# Fitting a helical minibinder to the strands of YqfC

A tyrosine stands out on the strands of sporulation protein YqfC from Eubacterium, offering a binder its ring, hydroxyl and backbone. The starting design, a 94-residue minibinder, meets it with helices 1 and 3. Every structure and effect on binding here comes from a computational prediction, not a measurement.

Target sequence: MFNVDNEYDIPRDVINNECLCQITGRREVIVENYKRIKNISEEEIEVICKKYNIRVMGEKLIISYYNSDTMVIGGCVNEVLFC

Starting binder: SLSEEEEEKIINLIEDLVVIMKYALKMLGISEKKAEKIIKDVEKVFEENREKFYEKKEEFEDVLNEAFRGGKSAKEQALLLLEKILNFVKEVKQ

Predicted starting complex, target first:
């Protein structure tokens, strides 16, 4: 793992072999560096990463931010699975 | 003209579009058969205009975010998503 600041501008794809998943309580999940969306519903949002998927399950799930690399999921989060 | 990396990104964006549209149309109560037809038509436009879509990909993402941020409920988001996507389809065909 590259463990210094990215001062030397190392390409992101060399450093970011993983999706990054930030879970804040049961209210918010931020997923970064995903490849694409597999499913969206009020009960389940699943994204596809390089080596696995991340599945967020809950109630009244809602997307509050989207681009092709980053998604912010709100609502009531019950479970986050790496699958 | 597009690199292999750029082509993969476009394919993923089009697949995201399909999933987002399926969700939005379902939330709006559109029948599965009618939704499938609409999605196929939209998908075809982007597939036939990959290079132009790639040139506008950041604009497309911004438009989707306007809808996600503008909707206070899943149903409101769905309506805004559909409106923004269909307007963007029209722009891409130009």
């Amino acid at each position: 793992m590259f463990n210094v600041d990215n001062e030397y501008d190392i390409p992101r794809d060399v450093i970011n072999n993983e999706c990054l998943c930030q879970i804040t309580g049961r209210r918010e999940v931020i997923v970064e560096n995903y490849k694409r969306i597999k499913n969206i519903s009020e009960e389940e949002i699943e994204v596809i990463c390089k080596k696995y998927n991340i599945r967020v399950m809950g109630e009244k799930l809602i997307i509050s931010y989207y681009n092709s690399d980053t998604m912010v999921i709100g609502g009531c989060v019950n479970e986050v699975l790496f699958c | 003209s597009l690199s292999e990396e750029e082509e993969e990104k476009i394919i993923n964006l089009i697949e995201d579009l399909v999933v987002i549209m399926k969700y939005a149309l379902k939330m709006l109560g559109i029948s599965e058969k009618k939704a499938e037809k609409i999605i196929k038509d939209v998908e075809k436009v982007f597939e036939e205009n990959r290079e132009k879509f790639y040139e506008k990909k950041e604009e497309f993402e911004d438009v989707l975010n306007e809808a996600f941020r503008g909707g206070k409920s899943a149903k409101e988001q769905a309506l805004l998503l559909l409106e923004k996507i269909l307007n963007f389809v029209k722009e891409v065909k130009q």

That tyrosine is target Tyr66. Binder helix 1 mainly follows the target from Arg36 to Glu42, while helix 3 lies along Ile63 to Ser68. Each step makes replacements in the incumbent, the best design so far.

## Along the target's strands

Step 1 changes binder Lys9 to Glu and Asn65 to Gln. Lys9 hydrogen-bonds to target Ser68, while Asn65 rests against target Tyr65 and hydrogen-bonds to the Tyr66 backbone. In terms of predicted binding, the pair is a large setback from the incumbent. No reliable bound arrangement emerges. The longer glutamine may misplace its amide, but the charge reversal could also contribute.

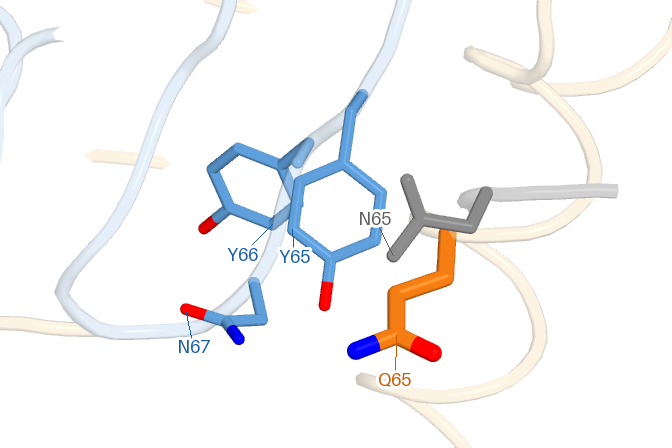
Binder Asn65 to Gln beside target Tyr65, Tyr66 and Asn67, with the old side chain gray, the new one orange and target residues blue. The close-ups each come from a single predicted structure, whose polar contacts are dashed; the discussion ignores those that don't recur across predictions.

Step 2 changes binder Val19 to Ala and Gln77 to Ile. Val19 sits against target Ile37 through Ile40; Gln77, on helix 4, touches target Ile62 and hydrogen-bonds to the Ile63 backbone. The binder carrying both is predicted to underperform the incumbent by a wide margin. Its placement is uncertain. Alanine may leave a gap, and isoleucine cannot form side-chain hydrogen bonds, but the effects are not separated.

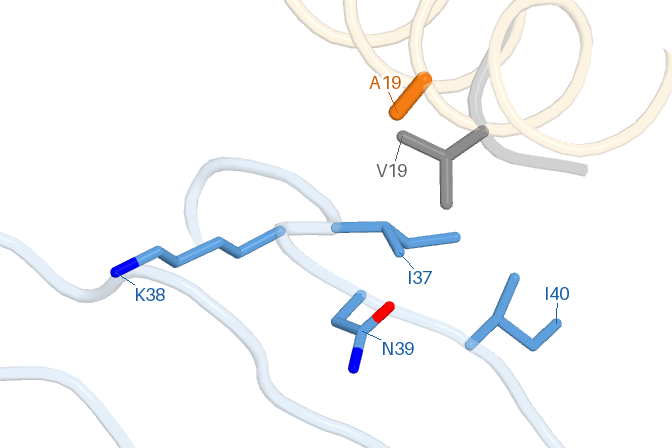
Binder Val19 to Ala beside target Ile37, Lys38, Asn39 and Ile40.

Step 3 changes only binder Asn65 to Asp, at the contact with target Tyr65 and the Tyr66 backbone. With this replacement, computed binding suffers badly. The model finds no dependable complex. Aspartate keeps the size of asparagine but trades a hydrogen-bond donor for a negative charge, suggesting that this stretch of backbone needs the neutral amide.

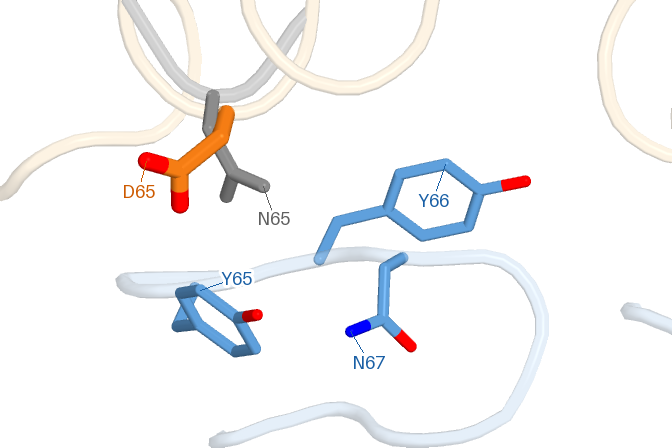
Binder Asn65 to Asp near target Tyr65, Tyr66 and Asn67.

Step 4 changes binder Leu64 to Phe and Phe68 to Ile. Both original residues lean on target Tyr66, and Phe68 also meets Ile63. According to the prediction, this variant binds far worse than the incumbent. Its contacts cannot be read with confidence. Redistributing hydrophobic bulk may spoil the fit around the tyrosine.

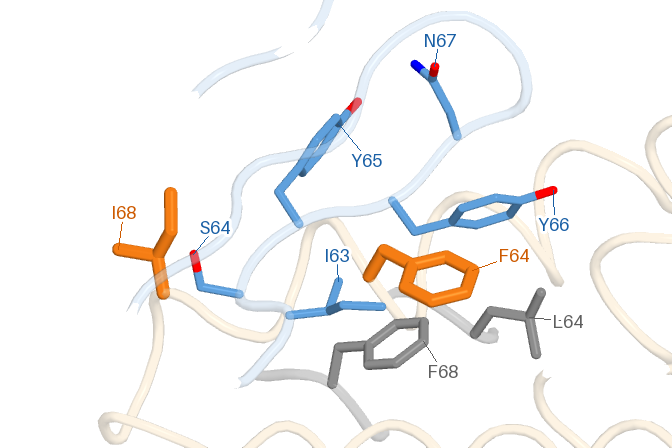
Binder Leu64 to Phe and Phe68 to Ile, overlaid on the earlier design's pose beside target Ile63 through Asn67.

Step 5 changes binder Leu13 to His and Phe68 to Leu. Leu13 grazes target Tyr66 and Ser68, while Phe68 lies against Ile63 and Tyr66. Given these replacements, the binder is predicted to bind worse. His13 only brushes Tyr66, and Leu68 keeps Ile63 but trades Tyr66 for Ser64. Binder Glu61 gains contact with Tyr66, while helix 4 loses packing against target Glu42 and Ile62. The fit may have shifted, through either replacement or both.

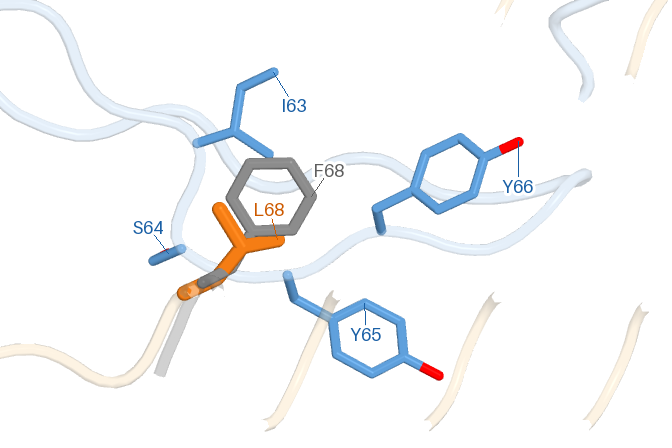
Binder Phe68 to Leu beside target Ile63, Ser64, Tyr65 and Tyr66.

Step 6 changes binder Met27 to Lys and Asn65 to Leu. Met27 touches target Glu42, and Asn65 bonds to the Tyr66 backbone. The pair is expected to weaken binding greatly. No trustworthy placement shows whether lysine reaches the glutamate. Leucine cannot supply the amide's hydrogen bond, a plausible cause in light of step 3.

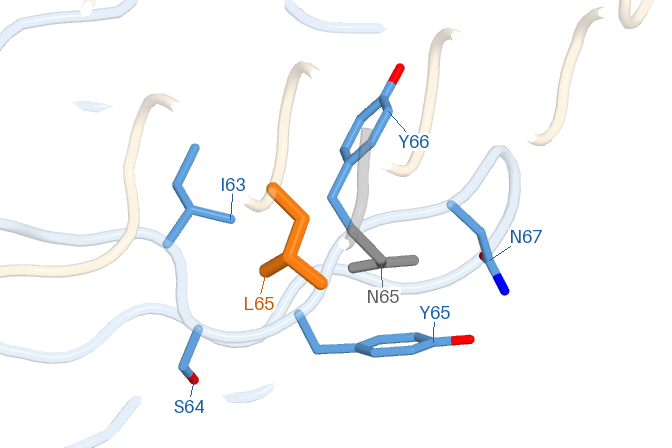
Binder Asn65 to Leu alongside target Ile63 through Asn67.

## Helix 4 and the margins of the interface

Step 7 changes binder Lys93 to Ala, near the end of helix 4, where the lysine has no lasting contact with the target. For predicted binding, this is an improvement over the incumbent. Alanine makes no steady contact either, so the interface does not explain the gain. The replacement is carried forward.

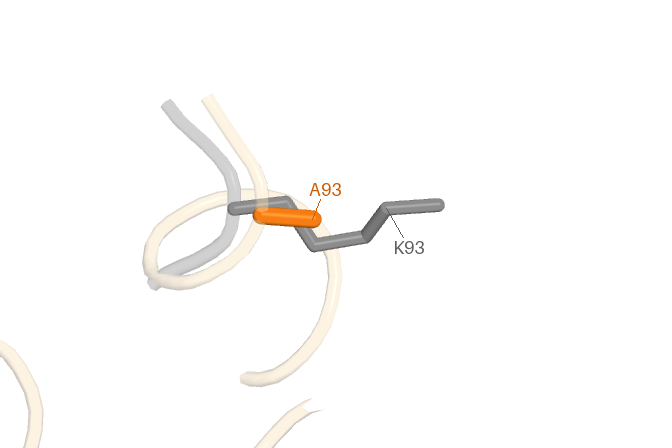
Binder Lys93 to Ala, with no target residue close enough to draw.

Step 8 changes binder Glu61 to Ser and Gln77 to Arg. Glu61 touches target Asn67 and Ser68, hydrogen-bonding to the latter; Gln77 meets Ile62 and bonds to the Ile63 backbone. This binder outperforms the incumbent in modelled binding, and both replacements stay. Ser61 keeps only Asn67, and Arg77 just skims Ile62. Binder Asn12 gains target Lys35 and binder Phe60 gains target Tyr66, while binder Ala74 leaves target Glu42. A small resettling may outweigh the lost hydrogen bonds, though neither replacement can take sole credit.

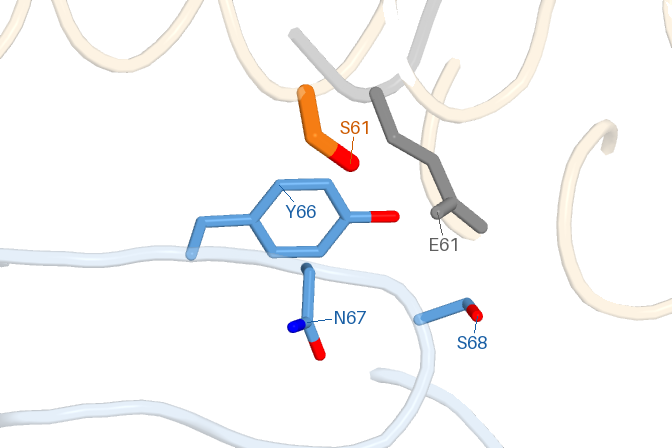
Binder Glu61 to Ser beside target Tyr66, Asn67 and Ser68.

Step 9 changes binder Tyr23 to Phe and Met27 to Arg. Tyr23 covers target Ile40 and Ser41, and Met27 now only grazes Glu42. With this pair, predicted binding suffers. Phe23 keeps the same partners, and Arg27 forms a salt bridge with Glu42, so the contacts offer no clear cause. The missing hydroxyl may matter, or the ion pair may not repay the cost of shedding water.

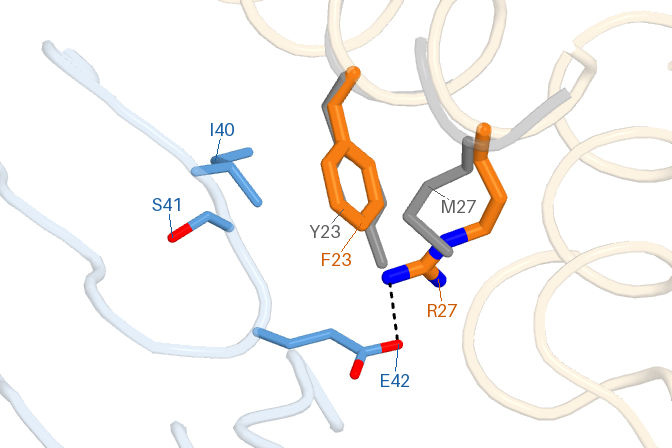
Binder Tyr23 to Phe and Met27 to Arg near target Ile40, Ser41 and Glu42.

Step 10 changes binder Leu25 to Ala on helix 1 and Leu79 to Glu on helix 4. Neither leucine touches the target consistently. The prediction has this variant binding better than the incumbent, and both replacements are kept. The new residues also lack stable target contacts. An indirect effect on helix packing is possible, but the gain remains unexplained.

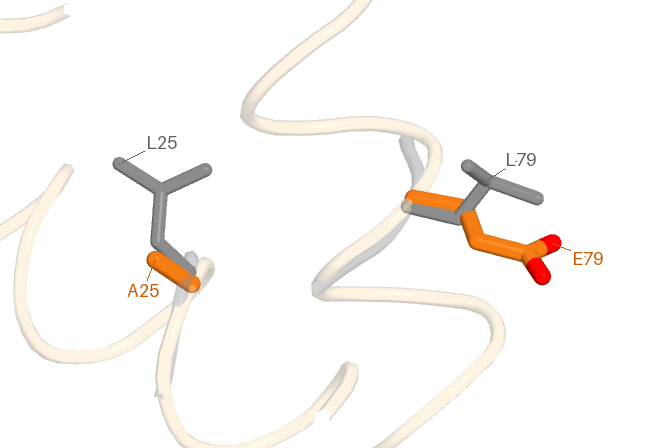
Binder Leu25 to Ala and Leu79 to Glu, with no target residue near enough to show.

## Around target Arg36 and Ile37

Step 11 changes binder Asp16 to Leu. Asp16 nestles among target Arg36, Ile37 and Tyr66, hydrogen-bonding to the Ile37 backbone and to Tyr66. Given leucine here, the binder is expected to bind far worse. No convincing complex forms in the model. The aspartate probably ties the two target segments to the binder through bonds that a hydrocarbon cannot make.

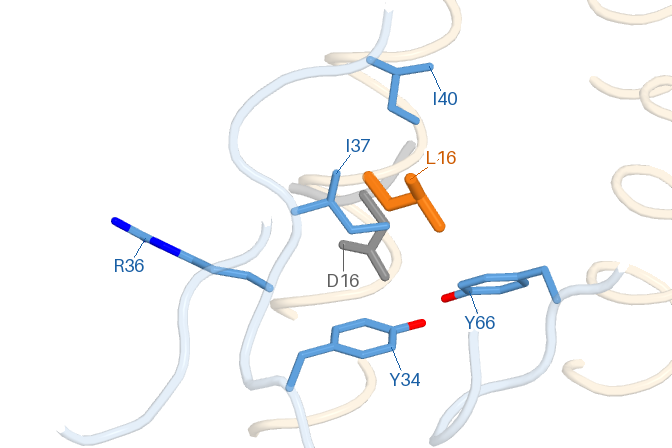
Binder Asp16 to Leu among target Tyr34, Arg36, Ile37, Ile40 and Tyr66.

Step 12 changes binder Asp16 to Gln and Asn65 to Arg. The originals bond to the target backbone at Ile37 and Tyr66, respectively. Together the replacements are expected to weaken binding sharply. The binder's position is again unresolved. Both new side chains are polar but longer, suggesting that polarity without suitable reach and charge is insufficient.

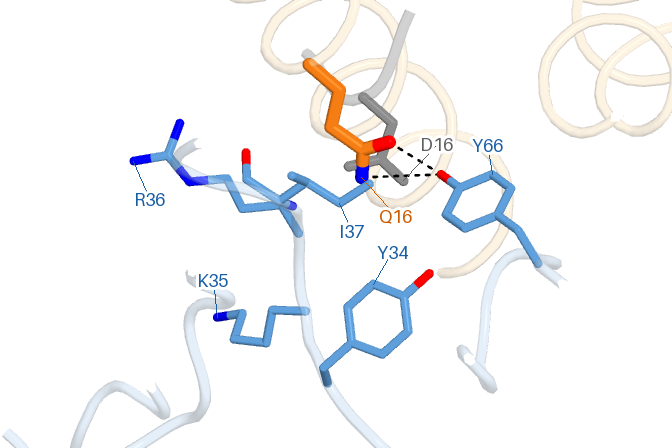
Binder Asp16 to Gln near target Tyr34 through Ile37 and Tyr66.

Step 13 changes binder Leu13 to Tyr and Glu15 to Arg. Leu13 now rests on target Ser68, and Glu15 forms a salt bridge with target Arg36. In computed binding, this is a move backward from the incumbent. Tyr13 shifts to Tyr66, while Arg15 puts a positive charge next to Arg36. Binder Lys9 loses its bond to Ser68, and helix 1 loses packing against target Lys38 and Glu42. Repulsion is a likely contributor, though the bulkier tyrosine may share the blame.

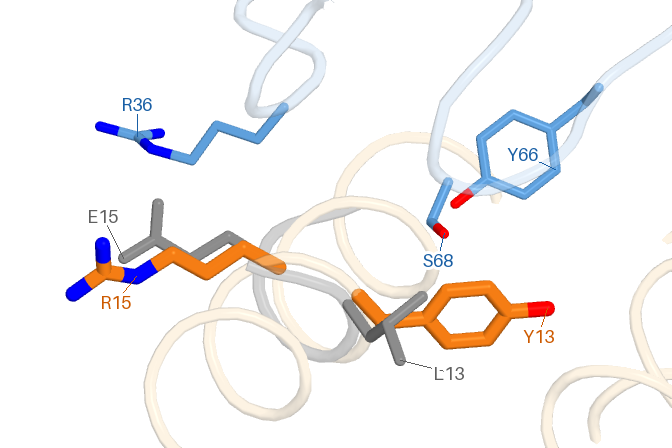
Binder Leu13 to Tyr and Glu15 to Arg with target Arg36, Tyr66 and Ser68.

## The flanks of target Tyr66

Step 14 changes binder Met27 to Phe and Ser61 to Glu. The originals touch target Glu42 and Asn67, respectively. The resulting binder underperforms the incumbent in predicted binding. Phe27 stays against Glu42. Glu61 touches Tyr66 and Asn67 and regains hydrogen bonds to Ser68, but binder Phe60 loses Tyr66. This mirrors step 8 and hints that the Phe60 packing is worth more than those bonds, although neither step isolates position 61.

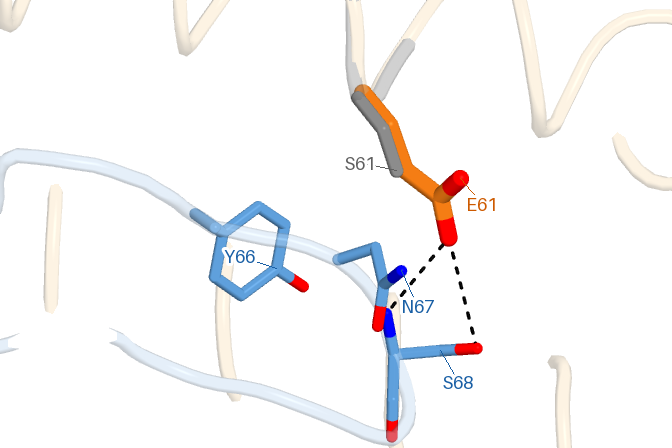
Binder Ser61 to Glu beside target Tyr66, Asn67 and Ser68.

Step 15 changes binder Glu15 to Asp and Arg77 to Trp. Glu15 pairs with target Arg36, and Arg77 lightly brushes Ile62. Here, modelled binding declines. Asp15 preserves the salt bridge, and Trp77 only grazes target Ile63. Binder Met27 and Asn65 lose packing against target Glu42 and Tyr66, respectively, and binder Arg69 loses a hydrogen bond to the target Ser64 backbone. Either the shorter acid or the large ring may nudge the helices out of place.

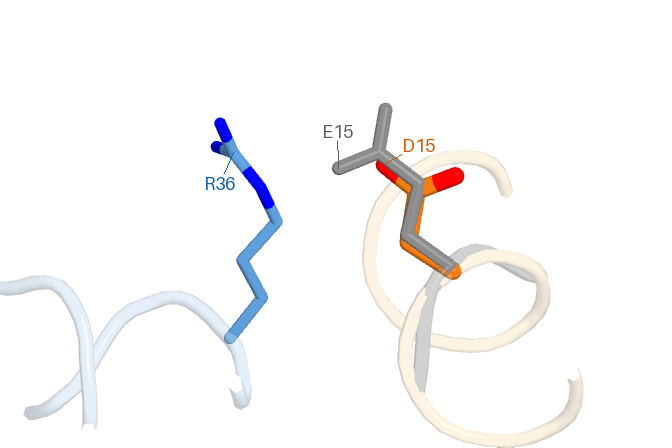
Binder Glu15 to Asp beside target Arg36.

Step 16 changes only binder Phe68 to Ile, where the ring meets target Ile63 and Tyr66. According to the prediction, the variant binds about as well as the incumbent, which stays. Ile68 touches Ile63 and Ser64, while binder Asn65 loses its Tyr66 packing and binder Arg69 its backbone bond. The ring appears dispensable, perhaps because Ile63 stays covered. That casts suspicion on Leu64 to Phe in step 4, although the incumbent has since changed.

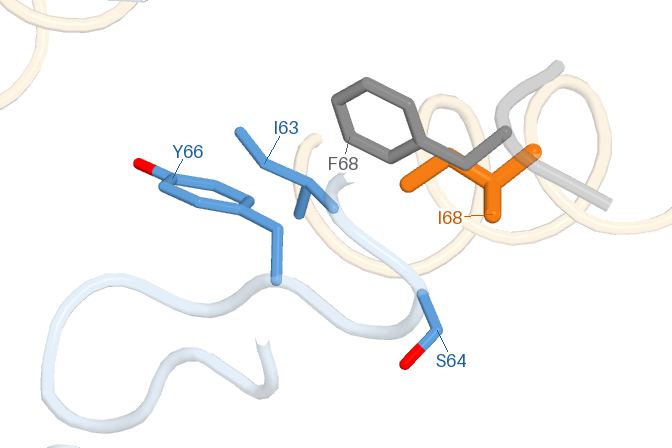
Binder Phe68 to Ile near target Ile63, Ser64 and Tyr66.

Step 17 changes binder Tyr23 to Leu and Phe68 to Leu. Tyr23 lies over target Ile40 and Ser41, and Phe68 over Ile63 and Tyr66. Given both leucines, the binder is predicted to bind far worse. Leu23 retains only Ile40 and Leu68 only Ile63. Binder Lys9 loses its bond to target Ser68, and binder Met27 leaves target Glu42. Shrinking both side chains may loosen the interface, but neither leucine is tested alone.

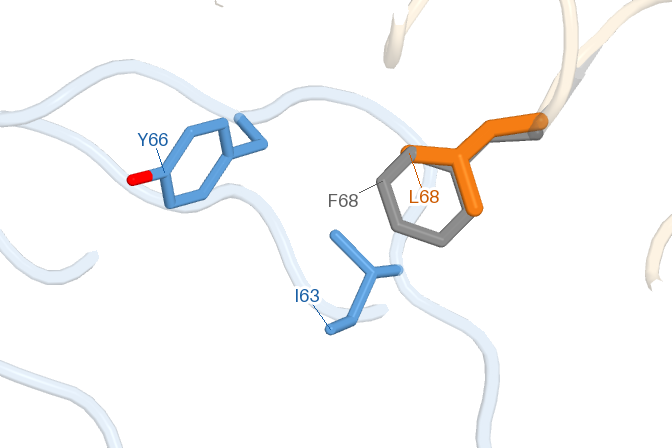
Binder Phe68 to Leu beside target Ile63 and Tyr66.

## The whole interface

The best design overall carries Leu25 to Ala, Glu61 to Ser, Gln77 to Arg, Leu79 to Glu and Lys93 to Ala. It is predicted to bind far better than the start, with a confidently modelled interface.

Final binder: SLSEEEEEKIINLIEDLVVIMKYAAKMLGISEKKAEKIIKDVEKVFEENREKFYEKKEEFSDVLNEAFRGGKSAKERAELLLEKILNFVKEVAQ

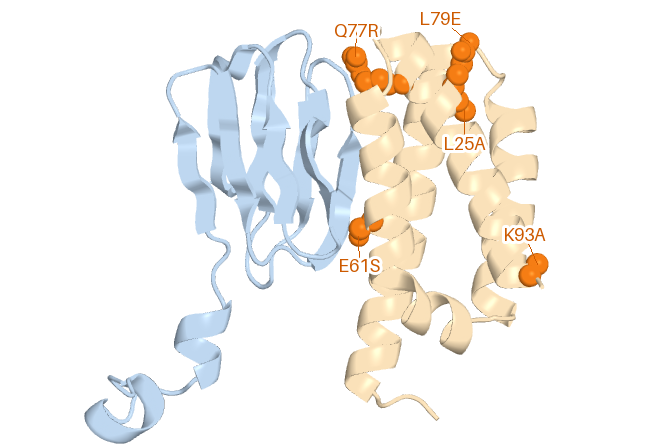
The final complex, with the target pale blue, the binder pale orange and side chains that differ from the start as orange spheres.

The predictions favor short polar side chains that reach the target's backbone: aspartate at binder position 16 for target Ile37, and asparagine at 65 for target Tyr66. Every variant altering either fares far worse. Around these anchors, the favored design places hydrophobic binder residues Phe60, Leu64 and Phe68 against target Tyr66, with isoleucine tolerated at 68. Binder Val19, Ile20 and Tyr23 cover the patch formed by target Ile37 and Ile40.

With less certainty, because the evidence comes from paired replacements, the predictions favor glutamate at binder position 15 opposite target Arg36, and a small serine at 61 together with arginine at 77. They likewise argue against a positive charge at 15, extra bulk at 64, and smaller side chains at 19 or 23. An added salt bridge or hydrogen bond at the rim does not guarantee a predicted gain, while positions away from the target are worth varying even when contacts cannot explain their effect.